Nanobody variants against a bacterial cold-shock protein

The target is a cold-shock protein from bacteria, and its sequence is: MATGVVKWFDGRKGYGFIMGPGGQDVFVHYSALVCDGFKVLRQGQEVEYDMHSTSKGLQALAVRALKRRATTAASQV
The binder is a nanobody, and its starting sequence, our first reference, is: QVQLVESGGGLVQPGGSLRLSCAASGIIFIINSMGWYRQAPGKQRELVARSLRPGVTEYADSVKGRFTISRDNDKSTVYLQMNSLKPEDTAVYYCNIEEPNFTTRGTEDSWGQGTQVTVSS

Computed backbone of the complex, before any changes:
Amino acid sequence: MATGVVKWFDGRKGYGFIMGPGGQDVFVHYSALVCDGFKVLRQGQEVEYDMHSTSKGLQALAVRALKRRATTAASQV
Amino acid sequence: QVQLVESGGGLVQPGGSLRLSCAASGIIFIINSMGWYRQAPGKQRELVARSLRPGVTEYADSVKGRFTISRDNDKSTVYLQMNSLKPEDTAVYYCNIEEPNFTTRGTEDSWGQGTQVTVSS
């Protein structure tokens, strides 16, 4: 299991890339997203995923959005 | 390497209908957009319809409401149902598959040889 930040994701075409370890681009297809009704990622979104090496490069599977840290009342007033 | 074979073109009267088919074979990366472009003599190739992913399609304004794209993933085939055809729809219609390129982070296009559609009045 790895973590990374979405470099870009084309919501209409359903694919993009995650910034992986060492600056390597990791391909992500919408079918690899594990979410309730959510099939897109946004630039800068933090994710966890399973990294797989393929003949065409690194690919992310079982991609889950990491929750954006909520603004707490103690820290944001 | 992807091989695309179009069929279903022909001569039709204005107001008529045609259904184009495009079968893809060869090595296909599982992630692709499939669609149709057309080119009339002396004009640039233009998008007609594209299926980007389930539930996401694009149509040229000139064909909205008249043309419908569909695909059969089990057969690696994309279809274009063309209704209410007009003389201005006369063109060579090309099948296209667009795949992501992991190296360039862009896309790669594969094209068919084209099928002629002629709407005569």
Nothing here has been measured in a laboratory: the structures and the binding effects alike are computed by a structure prediction model.

1. We begin in the third binding loop of the nanobody with R105L. In the reference, the binder's Arg105 packs on the target's Phe17 and Asp25 and forms a salt bridge with Asp25, but it also sits close to Lys7, which carries the same positive charge. The predicted binding outcome for R105L, with the reference as the point of comparison, is a wash, so the reference stays as it is. Leu105 packs on Lys7, Phe17 and Asp25. Probably the lost salt bridge is offset by relief from the like charge and by the added packing.

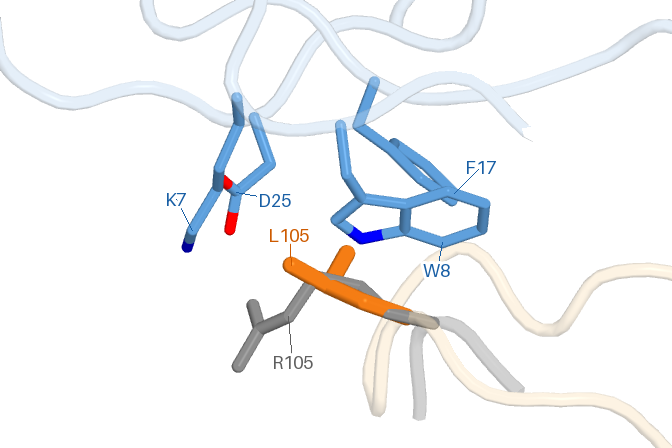
Close-up of R105L, with the old side chain in gray, the new one in orange and the target's Lys7, Trp8, Phe17 and Asp25 in blue. These views use one predicted model apiece and draw its polar contacts as dashes; the text goes by what most predictions agree on, which may be fewer bonds.

2. Next is the second binding loop, and R53Y. The binder's Arg53 is busy: its side chain hydrogen-bonds to the backbone of the target's Gly11 and Lys39, and it packs on Arg12, Gly14 and Tyr30. With Y53 in place, predicted binding falls, and the reference is kept. The model does not settle on a placement for Tyr53, so there are no new contacts to read. A plausible reason is that an aromatic ring with one hydroxyl cannot replace arginine's long, charged, multiply hydrogen-bonding group.

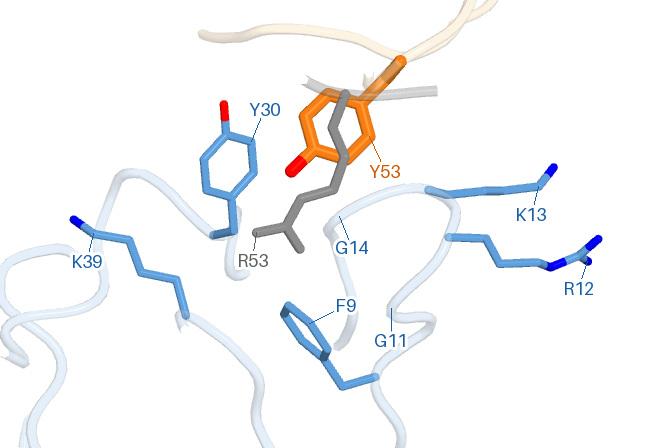
Close-up of R53Y, with the target's Phe9, Gly11, Arg12, Lys13, Gly14, Tyr30 and Lys39.

3. The same position now takes a small polar residue, R53T. What is at stake is again Arg53's pair of hydrogen bonds to target backbone and its packing on Arg12, Gly14 and Tyr30. The R53T variant is built from the reference. Toward the target, it is predicted to be the weaker binder, and the reference does not change. Thr53 has no reliable modelled position. Threonine can hydrogen-bond, but it is much shorter than arginine, so it likely cannot reach as far.

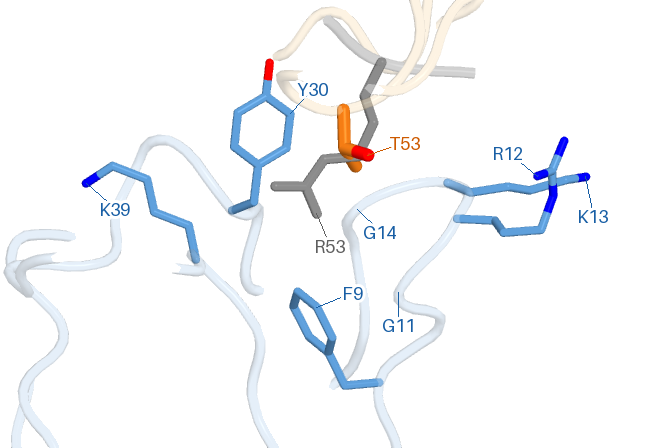
Close-up of R53T, with the target's Phe9, Gly11, Arg12, Lys13, Gly14, Tyr30 and Lys39.

4. R53I asks whether a purely greasy side chain can hold this spot, in place of an arginine that both packs and hydrogen-bonds. The R53I variant is set against the reference, and its predicted binding to the target is found to be inferior. The reference carries on. The model gives no dependable placement for Ile53. Isoleucine's side chain has no hydrogen-bonding group at all, so the bonds to Gly11 and Lys39 presumably go unreplaced.

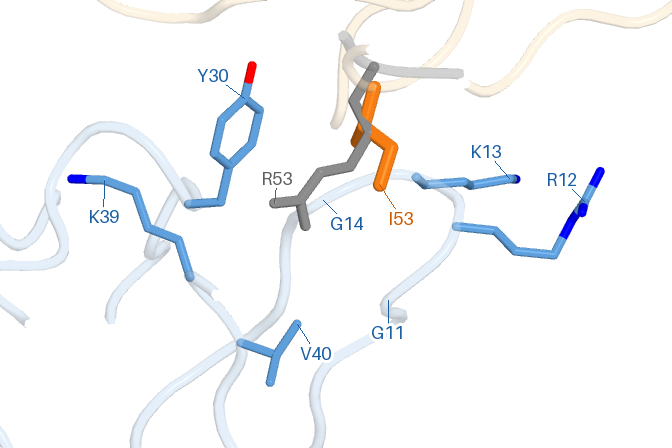
Close-up of R53I, with the target's Gly11, Arg12, Lys13, Gly14, Tyr30, Lys39 and Val40.

5. Still in the second loop, we turn to E58W. The binder's Glu58 forms a salt bridge with the target's Arg12, negative against positive. Against the target, the E58W form is predicted to perform worse than the reference, which therefore stands. Where Trp58 goes is left uncertain by the model. Tryptophan is large and uncharged, so the likely cost is the salt bridge to Arg12.

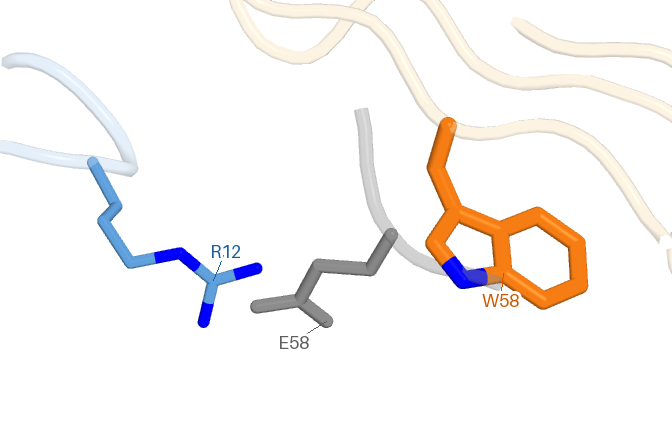
Close-up of E58W, with the target's Arg12.

6. Back to position 53 with R53H. Histidine is polar and can carry a positive charge, so it keeps some of arginine's character while giving up length. The contacts in question are the same: hydrogen bonds to the backbone of Gly11 and Lys39, and packing on Arg12, Gly14 and Tyr30. The predicted binding outcome for R53H, with the reference as the point of comparison, is a loss, and the reference is retained. The model cannot place His53 with any certainty. Its shorter reach may be the difficulty.

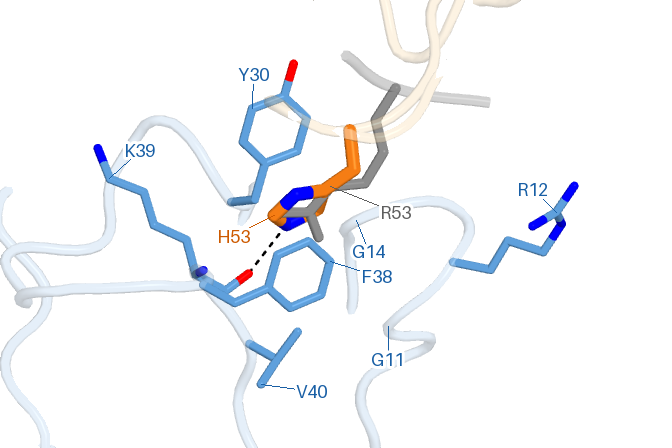
Close-up of R53H, with the target's Gly11, Arg12, Gly14, Tyr30, Phe38, Lys39 and Val40.

7. R53K is the most conservative swap by charge: lysine is long and positive, like the arginine that bonds to Gly11 and Lys39 and packs on Arg12, Gly14 and Tyr30. With K53 in place, predicted binding falls, and the reference holds. Lys53 also lacks a settled position in the model. The result suggests that positive charge alone is not enough here; arginine's broader group can form more hydrogen bonds than lysine's single amine.

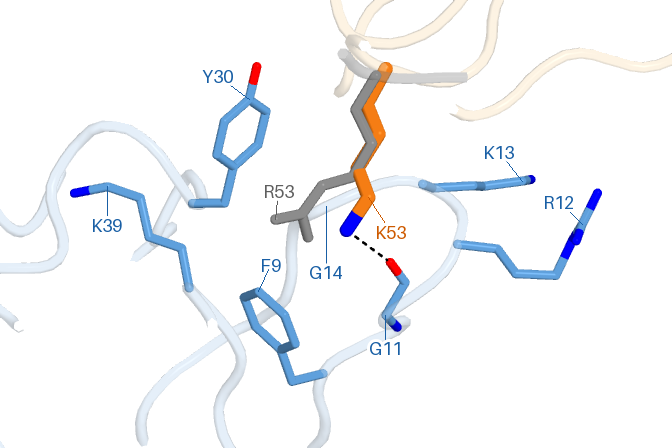
Close-up of R53K, with the target's Phe9, Gly11, Arg12, Lys13, Gly14, Tyr30 and Lys39.

8. V56I is a small enlargement in the second loop. The binder's Val56 packs on the target's Arg12. The V56I variant is built from the reference. Toward the target, it is predicted to be neither stronger nor weaker, and the reference is unchanged. Ile56 keeps the packing on Arg12 and adds Phe38, while over in the third loop Arg105 loses its salt bridge with Asp25. The extra greasy contact and the lost charge pair may roughly cancel.

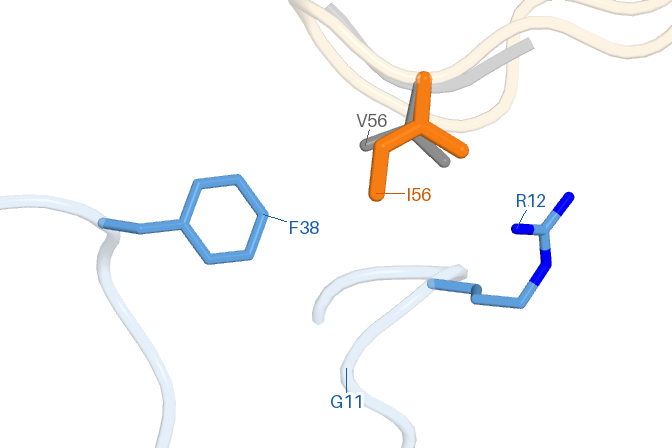
Close-up of V56I, with the target's Gly11, Arg12 and Phe38.

9. R53Q keeps a polar, fairly long side chain but drops the charge. Arg53, once more, holds the backbone of Gly11 and Lys39 and packs on Arg12, Gly14 and Tyr30. The R53Q variant is set against the reference, and its predicted binding to the target is found to be inferior. The reference remains. Gln53 is not confidently positioned either. Glutamine is somewhat shorter and has a smaller polar group, so polarity without arginine's full size seems insufficient.

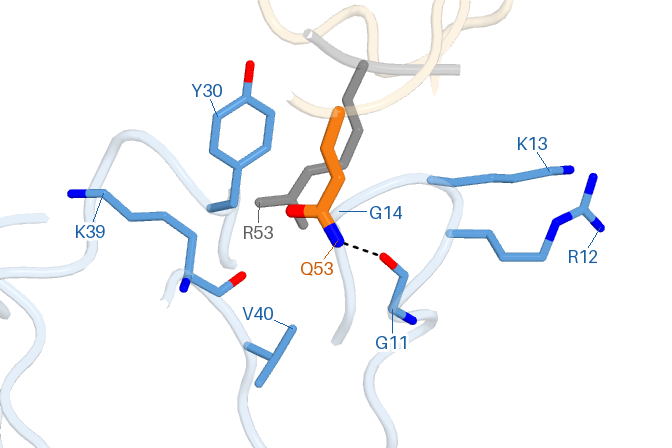
Close-up of R53Q, with the target's Gly11, Arg12, Lys13, Gly14, Tyr30, Lys39 and Val40.

10. In the third loop, F102L trades an aromatic ring for a smaller greasy side chain. The binder's Phe102 packs on the target's Phe27, Lys56 and Gly57. Against the target, the F102L form is predicted to perform on a par with the reference, which is not replaced. Leu102 still packs on Phe27 and Lys56, though it gives up Gly57. Keeping most of the greasy contact is probably what holds binding level.

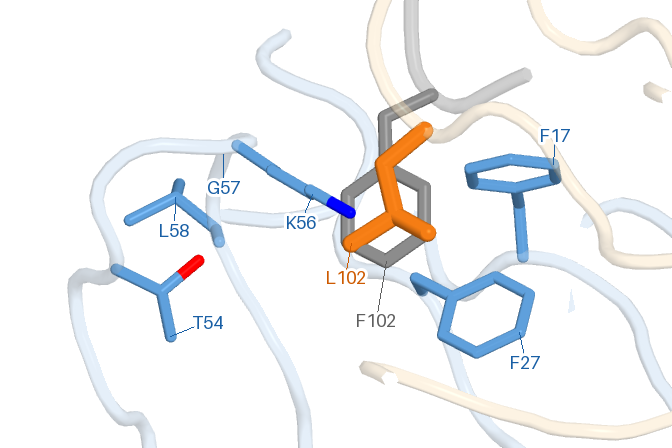
Close-up of F102L, with the target's Phe17, Phe27, Thr54, Lys56, Gly57 and Leu58.

11. E99D shortens an acidic side chain in the third loop. The binder's Glu99 makes only marginal contact with the target's Lys56. The predicted binding outcome for E99D, with the reference as the point of comparison, is a wash, and the reference stays put. Asp99 now forms a salt bridge with Lys56, but Arg105 loses both its packing on Phe17 and its salt bridge with Asp25. One charge pair appears to be exchanged for another.

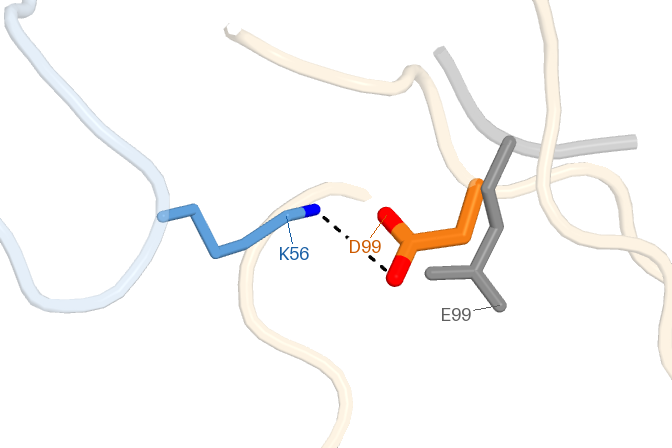
Close-up of E99D, with the target's Lys56.

12. R53N puts a short, uncharged amide where Arg53 bonds to the backbone of Gly11 and Lys39 and packs on Arg12, Gly14 and Tyr30. With N53 in place, predicted binding falls, and we keep the reference. The model commits to no position for Asn53. Like threonine, asparagine can hydrogen-bond but is short, so lost reach is again a fair inference.

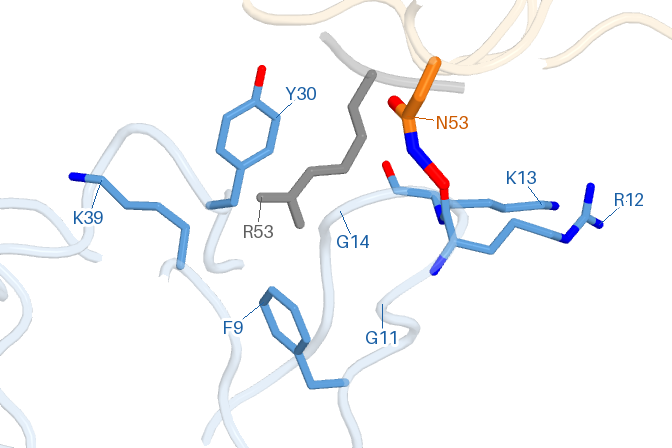
Close-up of R53N, with the target's Phe9, Gly11, Arg12, Lys13, Gly14, Tyr30 and Lys39.

13. V56P returns to the residue that packs on the target's Arg12. Valine and proline are both greasy and similar in size, but proline restricts the backbone. The V56P variant is built from the reference. Toward the target, it is predicted to be the weaker binder, so the reference persists. Pro56 has no trustworthy placement. Since the larger isoleucine is tolerated here, proline's rigidity is a likelier culprit than a change in greasiness.

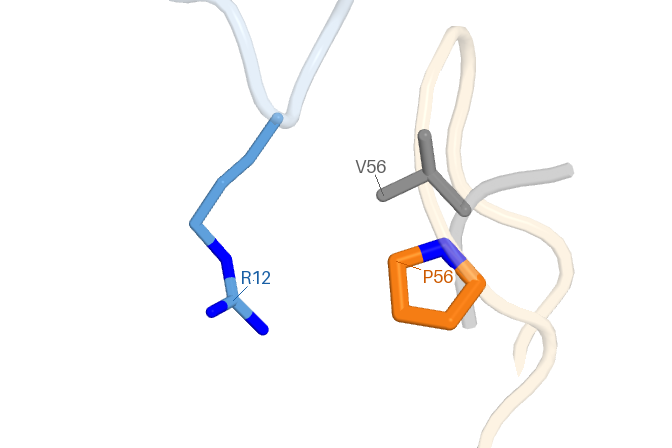
Close-up of V56P, with the target's Arg12.

14. R53W offers the largest aromatic side chain in exchange for Arg53, with its hydrogen bonds to the backbone of Gly11 and Lys39 and its packing on Arg12, Gly14 and Tyr30. The R53W variant is set against the reference, and its predicted binding to the target is found to be inferior. The reference is not displaced. Trp53's position is unresolved in the model. Bulk and aromaticity apparently do not make up for arginine's charge and hydrogen bonding.

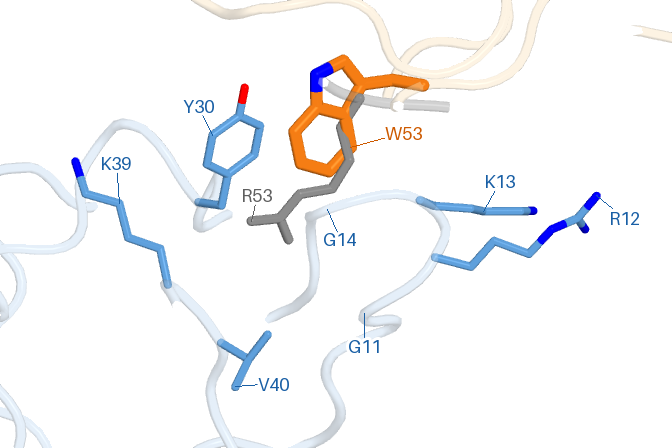
Close-up of R53W, with the target's Gly11, Arg12, Lys13, Gly14, Tyr30, Lys39 and Val40.

15. R105G revisits the third loop and removes the side chain altogether. Arg105 packs on the target's Phe17 and Asp25, pairs with Asp25, and sits near the like-charged Lys7. Against the target, the R105G form is predicted to perform far better than the reference, and it becomes the new reference. Gly105 makes backbone hydrogen bonds to Trp8 and Asp25. Elsewhere, Glu98 gains a hydrogen bond to Tyr15, Pro100 packs on Phe17, and Thr104's backbone bonds to Lys7. Leucine also removed the charge without a gain, so the likelier benefit is glycine's small size, which may let the loop sit closer.

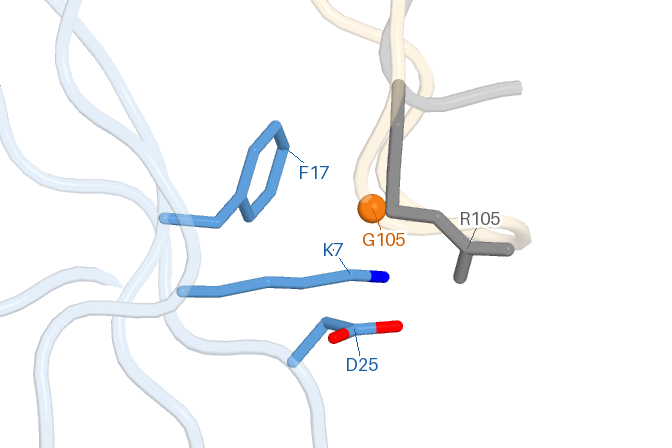
Close-up of R105G, with the target's Lys7, Phe17 and Asp25.

16. With Gly105 now in the reference, G106Y adds a large aromatic residue right beside it. Gly106 itself only grazes the target's Trp8 and Phe17. The predicted binding outcome for G106Y, with the reference as the point of comparison, is a loss, and the R105G design remains the reference. Tyr106 does pack on Lys7 and Trp8, so the listed contacts do not explain the result. Its bulk may strain a tightly packed stretch, but that is only a guess.

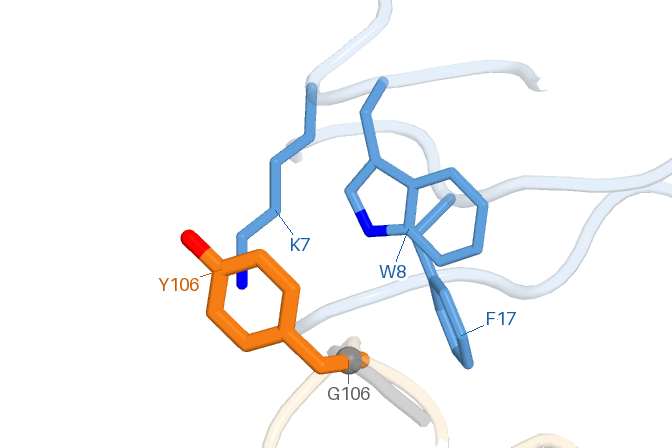
Close-up of G106Y, with the target's Lys7, Trp8 and Phe17.

17. P54H goes back to the second loop, where the binder's Pro54 packs on the target's Tyr30. With H54 in place, predicted binding stays level, and the reference is kept. His54 packs on Tyr30 as well. An aromatic ring can stack or pack against tyrosine much as proline does, which fits the unchanged result.

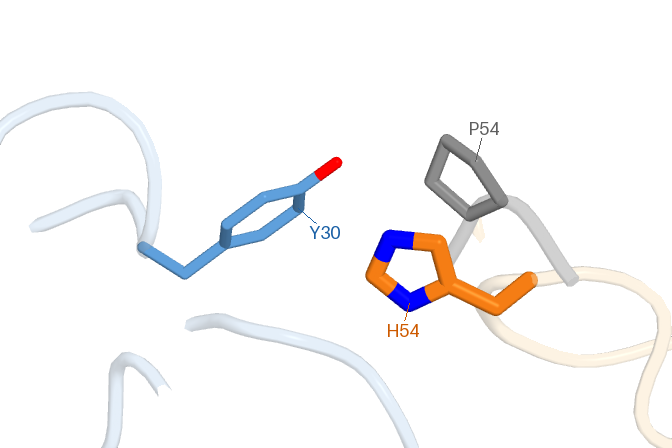
Close-up of P54H, with the target's Tyr30.

18. I31H moves to the first binding loop. The binder's Ile31 packs on the target's Phe27, a greasy contact between greasy residues. The I31H variant is built from the reference. Toward the target, it is predicted to be the stronger binder, and it takes over as the reference, now carrying both R105G and I31H. His31 keeps the packing on Phe27, adds packing on His29 and hydrogen-bonds to it. Glu98 loses its hydrogen bond to Tyr15. Histidine is both aromatic and polar, which probably lets it serve both neighbors.

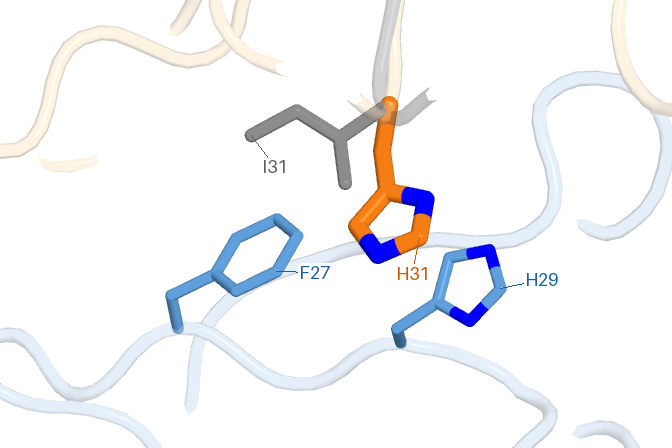
Close-up of I31H, with the target's Phe27 and His29.

19. R50T removes a positive charge in the second loop. The binder's Arg50 lies close to the target's Lys13, like charge near like charge. The R50T variant is set against the reference, and its predicted binding to the target is found to be indistinguishable. The reference stands. Thr50 makes no steady contact with the target. The repulsion at Arg50 was probably weak, since removing it changes so little.

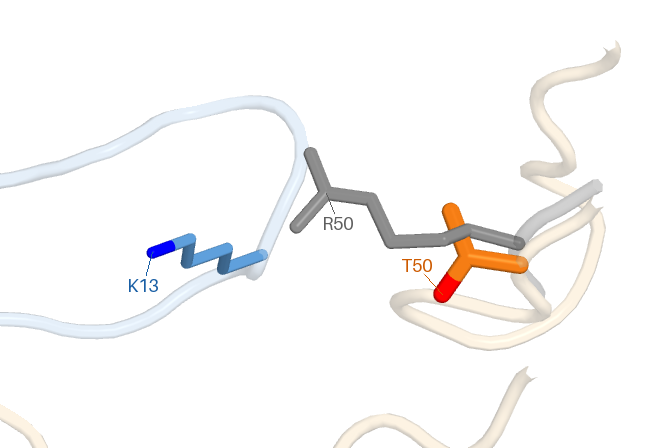
Close-up of R50T, with the target's Lys13.

The overall best is therefore the design carrying R105G and I31H, predicted to bind far better than the start. Its sequence is: QVQLVESGGGLVQPGGSLRLSCAASGIIFIHNSMGWYRQAPGKQRELVARSLRPGVTEYADSVKGRFTISRDNDKSTVYLQMNSLKPEDTAVYYCNIEEPNFTTGGTEDSWGQGTQVTVSS

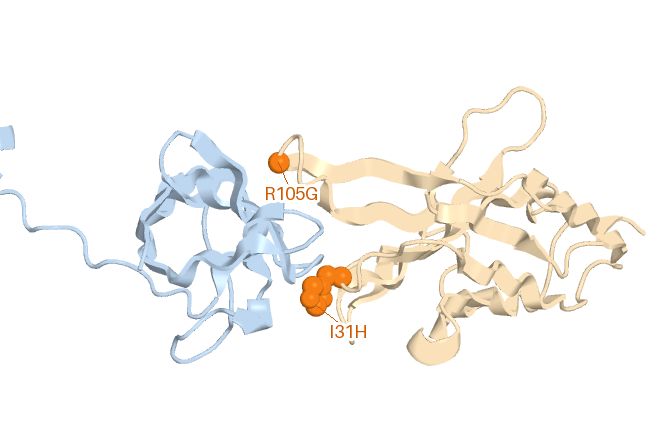
The whole final complex, with the target in pale blue, the binder in pale orange and the side chains that differ from the start as orange spheres.

What does this target want from a binder? In the second loop, the predictions favor arginine at 53 above all: eight replacements, whether aromatic, greasy, short, polar or positively charged, are all predicted to weaken binding. Nearby, they favor an acid at 58 to pair with the target's Arg12, though only tryptophan was tried against it. Position 56 accepts valine or isoleucine, but not proline. Position 54 packs on Tyr30 equally well as proline or histidine, and 50 tolerates threonine.

In the first loop, position 31 favors a side chain that is both aromatic and polar, reaching Phe27 and His29. In the third, the predictions favor glycine at 105, where the backbone itself bonds to Trp8 and Asp25, and they disfavor tyrosine at the neighboring 106. Position 102 needs a greasy side chain over Phe27 and Lys56; phenylalanine and leucine come out alike. At 99, either acid will do.

The broader lesson is to avoid judging a substitution by its own contacts alone. Tyr106 gains packing and is still predicted to lose, while Gly105 gives up a whole side chain and is predicted to win by a wide margin.